Interviewer: The target is a bacterial DUF6916 domain-containing protein, possibly just one domain of it: MLDTVKRKDFAKHLKETFHVQADLPEPLAFKLIEVNKLGSKKKKGEKGRRPFSVIFRGPADRILPQRIYQVSHKKMGTFDLFLVPVGQDAHGIQYEALFT

The starting binder is a nanobody, with residues numbered sequentially along the chain: QVQLVESGGGLVQAGDSLRLSCAASGRTFSDYTYGWFRQALGKEREFVAVIDLIVDRIYYTDSVKGRFTISRDNAKNTVYLQMNSLKPEDTAVYYCARDRGRFTANPVSEKEYDYWGQGTQVTVSS

The predicted pose of the binder on its target:
Amino acid sequence: MLDTVKRKDFAKHLKETFHVQADLPEPLAFKLIEVNKLGSKKKKGEKGRRPFSVIFRGPADRILPQRIYQVSHKKMGTFDLFLVPVGQDAHGIQYEALFT
Amino acid sequence: QVQLVESGGGLVQAGDSLRLSCAASGRTFSDYTYGWFRQALGKEREFVAVIDLIVDRIYYTDSVKGRFTISRDNAKNTVYLQMNSLKPEDTAVYYCARDRGRFTANPVSEKEYDYWGQGTQVTVSS
């Protein structure tokens, strides 16, 4: 489950493809392009996961609505992520997933 | 254990505004994610607005974007939902909820919330 995943688990798969089920015959290919630390540094002795976000780039020809999507990766397996479109450029649409 | 108390619901006409309040008791108000969820008669409860107080991320369900605003007052340990341009489709019981305090990856899923208020009825007549 995502409650045990850490920022470093995603960071080692930067630029790799994740597949997103979007109610289409084939899953969409999303590329992991950013893994960002969020929030303040944890205080000494403070437990829990420091918040982080990941940014995916999806195809330029469609914008997926914000929703929980089933996402898969060859090493990380299959999991559900709330993905929010947050930007676009010539290479595609950027989507954020937040882990707190 | 934390208690969440909603207020501000009522009967209004389409186009009116209401502000809901969620007063949170307990410690460390700013360490959590809070959300407003709503349940219309005969429907499943759905997410309306979520605010993560640690990283200041805000999410809205698509049907309320531009009309509803979630906010907070740390001095009063209170989360608000300002609801403008209300429509009959907004009629529902509105619930305030708080997460368990960490390890939240899907903040719009009600399964991530352990603490719930009693709910406040909002009714929007045409």

How does it sit?

Designer: Nothing here is measured in a lab, so every structure and outcome is a computed prediction. The nanobody lies against the target's strands, mainly using CDR2 and CDR3. Its CDR2 reaches target residues including V84, E96 and L98, while CDR3 runs from the target's D3 and R49, past T100, to I68 and F82. Framework residue Y60 adds a backbone hydrogen bond to the target's Q66.

Interviewer: Take the swap R102→L in the binder's CDR3. Is that variant worse at binding than its parent, the best design so far?

Designer: Yes, it is predicted to be worse. R102 has no steady contact with the target, yet with leucine the complex cannot be placed reliably. The contacts don't explain the loss.

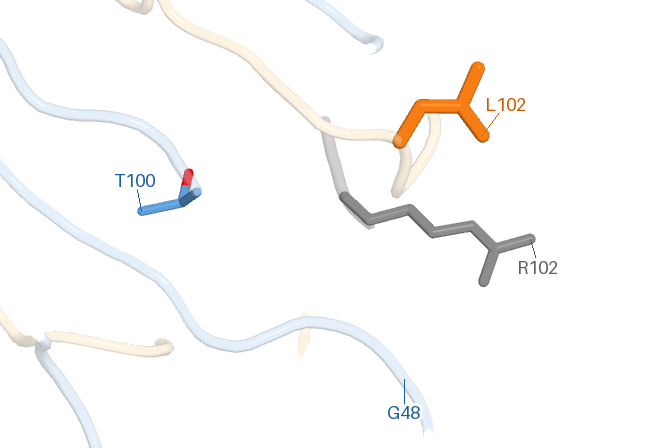
The binder's R102→L near target G48 and T100, with the old side chain gray, the new one orange and target residues blue. The close-ups each come from a single predicted structure, whose polar contacts are dashed; the text counts only contacts that most of the models share.

Interviewer: Suppose R102→G were present. Would this become a poorer binder?

Designer: Yes, a poorer one by prediction, again with no dependable pose. Since neither a hydrophobic side chain nor the absence of one replaces arginine, it may help indirectly, through its charge or by supporting the loop.

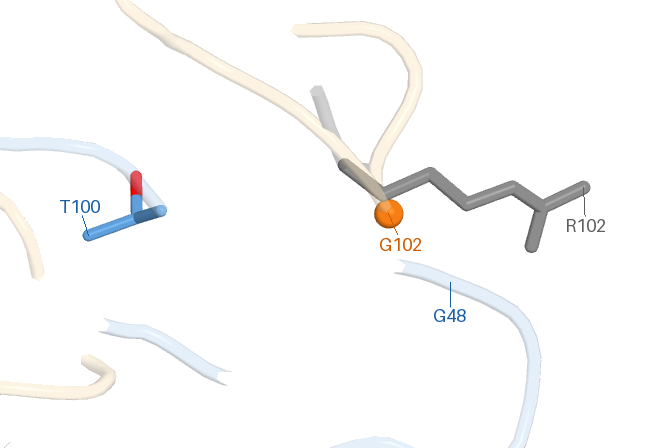
R102→G on the binder, with target G48 and T100.

Interviewer: In what direction, if any, would V108→T with S109→N in CDR3 move binding?

Designer: Steeply downward in the prediction. The parent's V108 rests on the target's I68 and F82, while S109 only grazes I68. The variant's placement is uncertain. Threonine would bring a hydroxyl to a hydrophobic patch, a plausible cost, but either swap could be responsible.

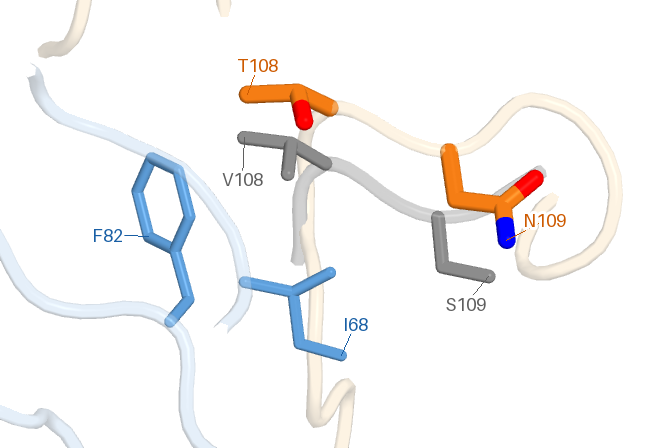
V108→T and S109→N on the binder, with target I68 and F82.

Interviewer: Is the I54→L variant, in CDR2, worse than the parent?

Designer: No, its predicted binding is equivalent. Isoleucine just brushes the target's P51, and leucine packs against it, but the binder's A105 loses contact with target L2. The gain and loss may cancel. The parent stays.

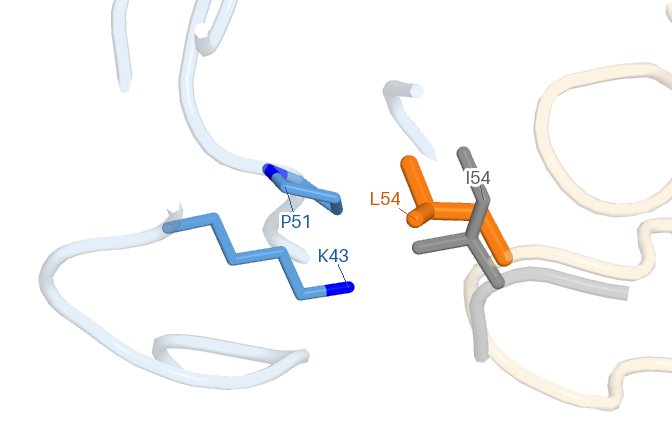
I54→L on the binder, with target K43 and P51.

Interviewer: Suppose CDR2 carried Y59→W. Would it be a poorer binder?

Designer: No, it is expected to be about as good as before. Tyrosine covers the target's F82, V84 and L98, and tryptophan keeps F82 and L98 but lets go of V84. Either aromatic ring seems to suit this hydrophobic surface, so tyrosine remains.

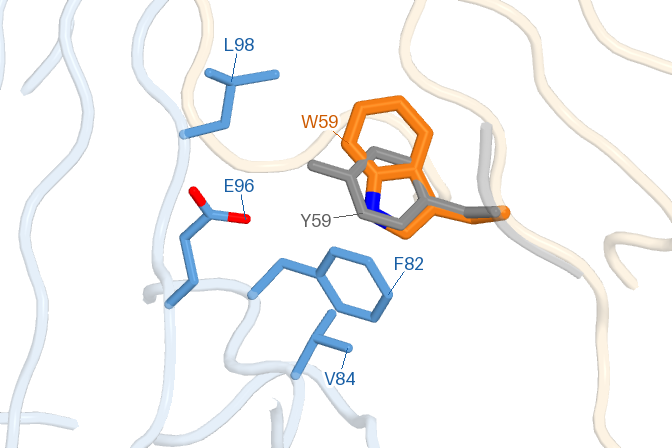
Y59→W on the binder, with target F82, V84, E96 and L98.

Interviewer: Which way, if any, would N106→G in CDR3 move binding?

Designer: Downward, as modelled. N106 lies against the target's I68 and hydrogen bonds to the backbone of D80 and F82. An asparagine amide can both donate and accept hydrogen bonds, which suits an exposed strand edge. Glycine has no such group, and that probably explains why no clear pose emerges.

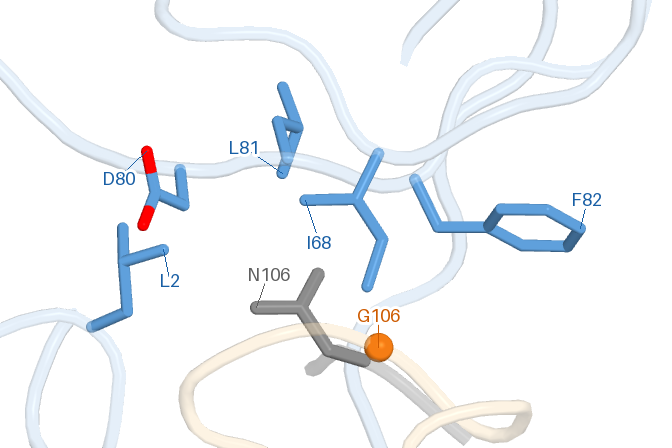
N106→G on the binder, with target L2, I68, D80, L81 and F82.

Interviewer: Does R57→W in CDR2 give a worse binder than the parent?

Designer: Yes, a much worse one in the prediction. R57 forms a salt bridge with the target's E96 and leans on L98. Tryptophan offers hydrophobic surface but no positive charge, and the variant has no trustworthy placement. The lost charge pairing is a likely cause, though the ring's bulk may also matter.

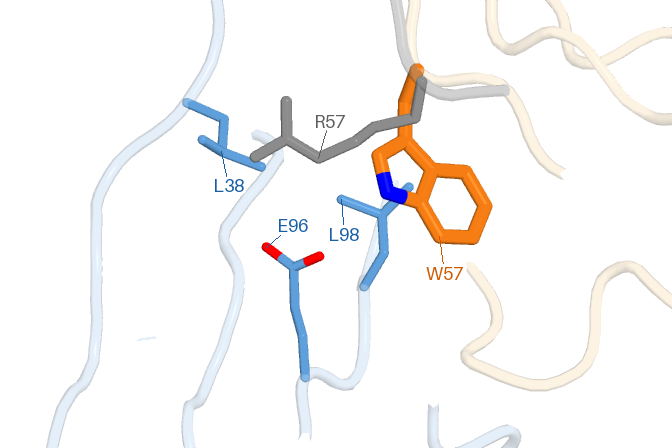
R57→W on the binder, with target L38, E96 and L98.

Interviewer: Suppose CDR3 had both F103→S and N106→R. Would binding be poorer?

Designer: Yes, predicted binding is poorer. In the parent, F103 sits against the target's D3, G48 and R49, and N106 bonds to the strand backbone. The variant's pose is unresolved. Losing asparagine could be enough, as it is with glycine, so this says little about serine at 103.

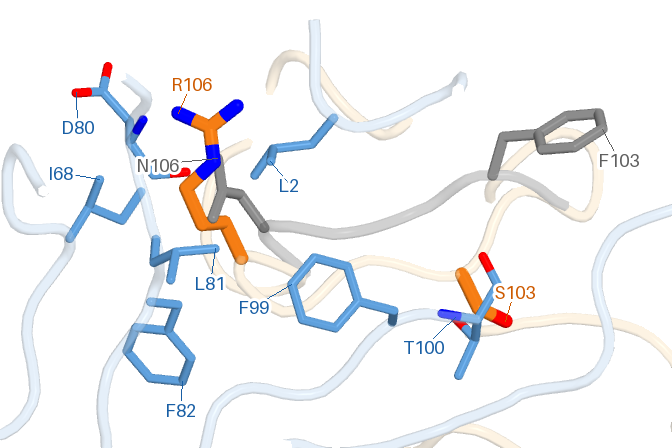
F103→S and N106→R, with the variant laid onto the parent's pose beside target L2, I68, D80, L81, F82, F99 and T100.

Interviewer: Where would P107→A with V108→I, both in CDR3, take binding?

Designer: Upward, by prediction. Proline touches the target's F82, whereas alanine has no lasting contact. Isoleucine keeps valine's hold on I68 and F82. Its extra carbon may fill that patch better, or removing proline may let the loop settle, but the two effects can't be separated. This variant becomes the parent.

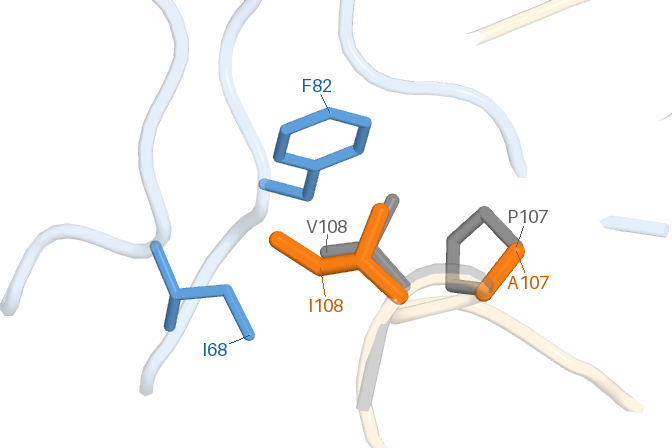
P107→A and V108→I on the binder, with target I68 and F82.

Interviewer: Is the F103→G variant worse than this new parent?

Designer: No, it is predicted to be far better. The ring's packing on the target's D3, G48 and R49 gives way to faint contact with D3, R49 and T100. Meanwhile the neighbouring binder residue, T104, gains a backbone hydrogen bond to R49. A bulky ring may be a poor match for those charged loops, and glycine may free the backbone to make that bond. The swap is carried forward.

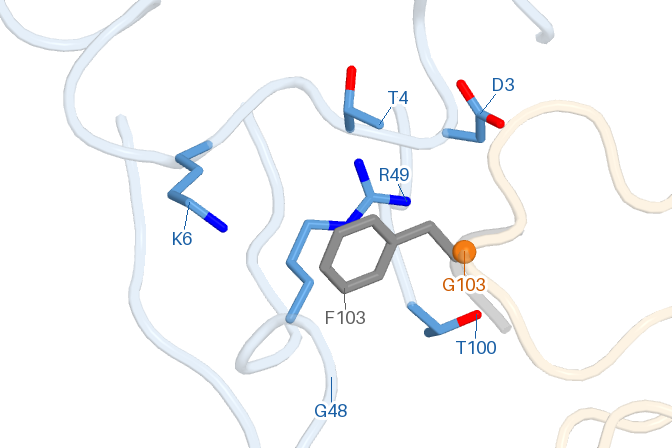
F103→G on the binder, with target D3, T4, K6, G48, R49 and T100.

Interviewer: Suppose T33→I were added in CDR1. Would that make a poorer binder?

Designer: No, a better one in the model. Threonine hardly reaches the target's T100, while isoleucine packs against it, and the binder's I54 now does too. T104 gives up a backbone hydrogen bond to T100, though their backbone-to-backbone bond remains. Snugger hydrophobic packing around T100 seems to outweigh the loss, and the parent now includes I33.

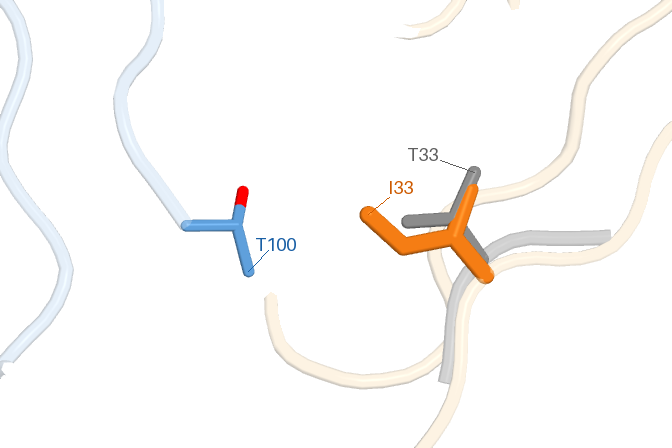
T33→I on the binder, with target T100.

Interviewer: In what direction, if any, would V55→T in CDR2 move binding?

Designer: Sharply downward, according to the prediction. Valine spans the target's P51 and L98, and threonine keeps only P51. The two are nearly the same shape, so the likely problem is a polar hydroxyl where a methyl group met leucine. Valine stays.

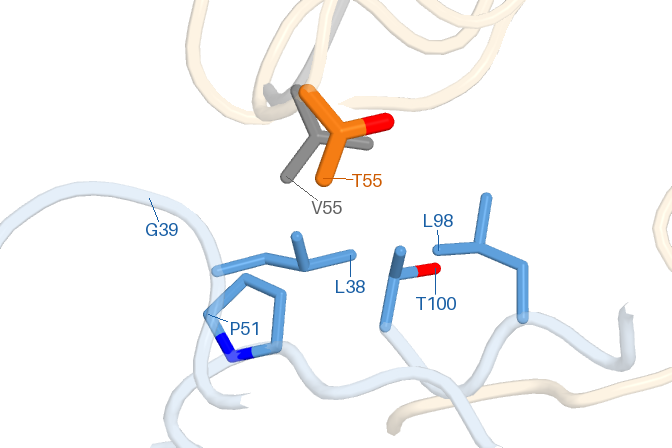
V55→T on the binder, with target L38, G39, P51, L98 and T100.

Interviewer: Is the I108→L variant a worse binder than the parent?

Designer: Yes, far worse as computed. Isoleucine touches both I68 and F82 on the target, but leucine reaches only F82. The binder's N106 also loses the packing it has in this parent against target L81. These side chains are isomers, so shape appears to matter: branching next to the backbone, as in valine and isoleucine, may be what fits.

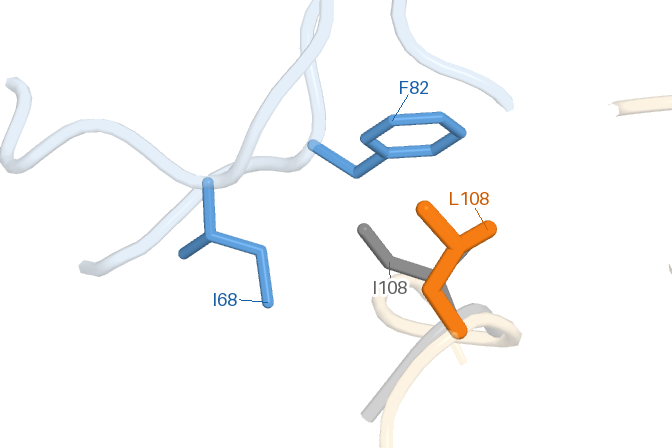
I108→L on the binder, with target I68 and F82.

Interviewer: Suppose N106→I were present. Would the binder be poorer?

Designer: Yes, it is expected to be much poorer. The parent's asparagine nestles against target I68 and L81 while bonding to the backbone of D80 and F82. Isoleucine might suit the hydrophobic neighbours, but its side chain cannot hydrogen bond, and no convincing pose results. As with glycine, the missing amide looks like the cause.

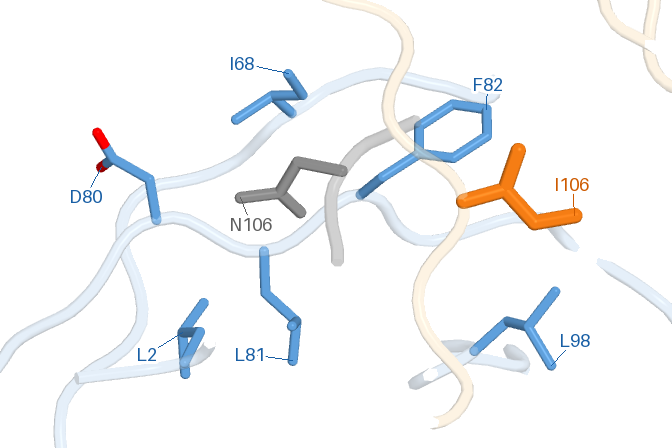
N106→I, with the variant laid onto the parent's pose beside target L2, I68, D80, L81, F82 and L98.

Interviewer: How would G103→Y with A105→Y, both in CDR3, move binding?

Designer: Downward, in the prediction. Unlike the lightly touching glycine, Y103 packs on the target's D3, G48 and R49 and forms a backbone-to-backbone hydrogen bond with T100. Y105 keeps alanine's contacts with L2 and F99 and adds D3. The binder's V55 also picks up L38 and T100, but its I33, D52 and I54 all lose their packing on T100. The rings may displace that useful cluster, though neither can be blamed alone. The parent is unchanged.

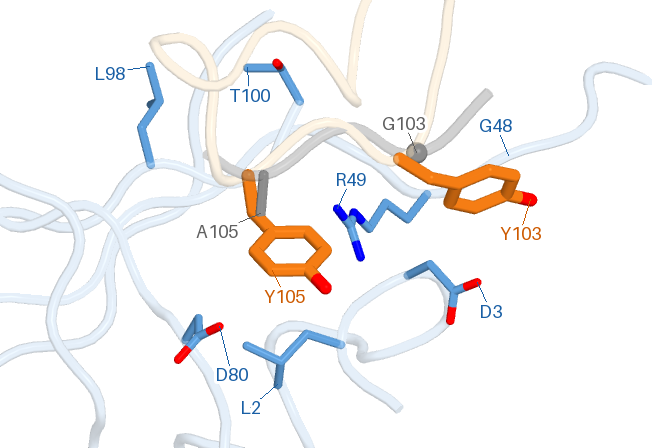
G103→Y and A105→Y on the binder, with target L2, D3, G48, R49, D80, L98 and T100.

Interviewer: Is a variant with Y59→S and N106→Q worse than the parent?

Designer: Yes, predicted binding is far worse, and the pose is uncertain. Serine lacks the ring that covers the target's F82, V84 and L98. Glutamine keeps an amide, but its extra length may misplace it relative to the backbone of D80 and F82. Either swap, or both, could account for the drop.

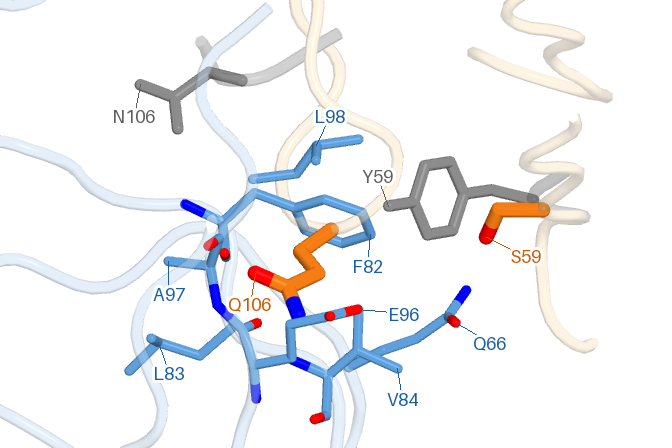
Y59→S and N106→Q, with the variant laid onto the parent's pose beside target Q66, F82, L83, V84, E96, A97 and L98.

Interviewer: Which design comes out best overall?

Designer: The one carrying T33→I, F103→G, P107→A and V108→I. It is predicted to bind far better than the start, with a confidently modelled interface. Its sequence is: QVQLVESGGGLVQAGDSLRLSCAASGRTFSDYIYGWFRQALGKEREFVAVIDLIVDRIYYTDSVKGRFTISRDNAKNTVYLQMNSLKPEDTAVYYCARDRGRGTANAISEKEYDYWGQGTQVTVSS

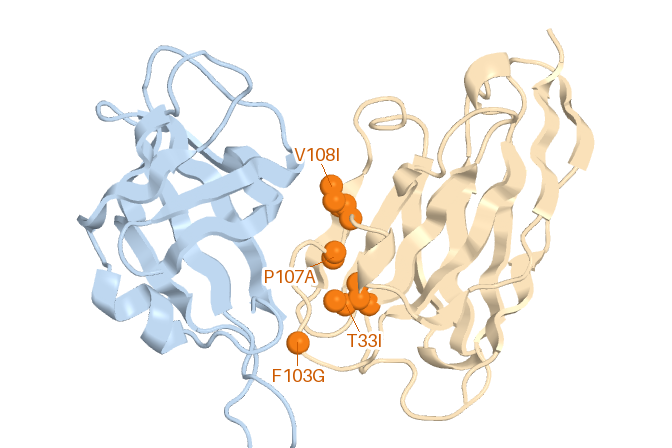
The final complex, with the target pale blue, the binder pale orange and side chains that differ from the start as orange spheres.

Interviewer: So what does this target want from a binder?

Designer: The predictions favor well-fitted hydrophobic side chains across its strands. That means valine at binder position 55 against target P51 and L98, an aromatic ring at 59 over F82 and L98, and isoleucine at 108 against I68 and F82. They also favor precise polar partners: R57 for the target's E96, and N106 for the backbone of D80 and F82.

Around the target's T100, they favor packing from the binder's I33 and I54, alongside hydrogen bonds from D52 and T104. Glycine at 103 seems to let that part of CDR3 settle, and R102 is worth keeping despite having no steady contact.

They argue against a polar side chain at 55, leucine at 108, tryptophan at 57, replacing N106, and bulky rings at 103, alone or paired with another at 105. On this surface, added contact appears useful only when it leaves the rest of the fit in place.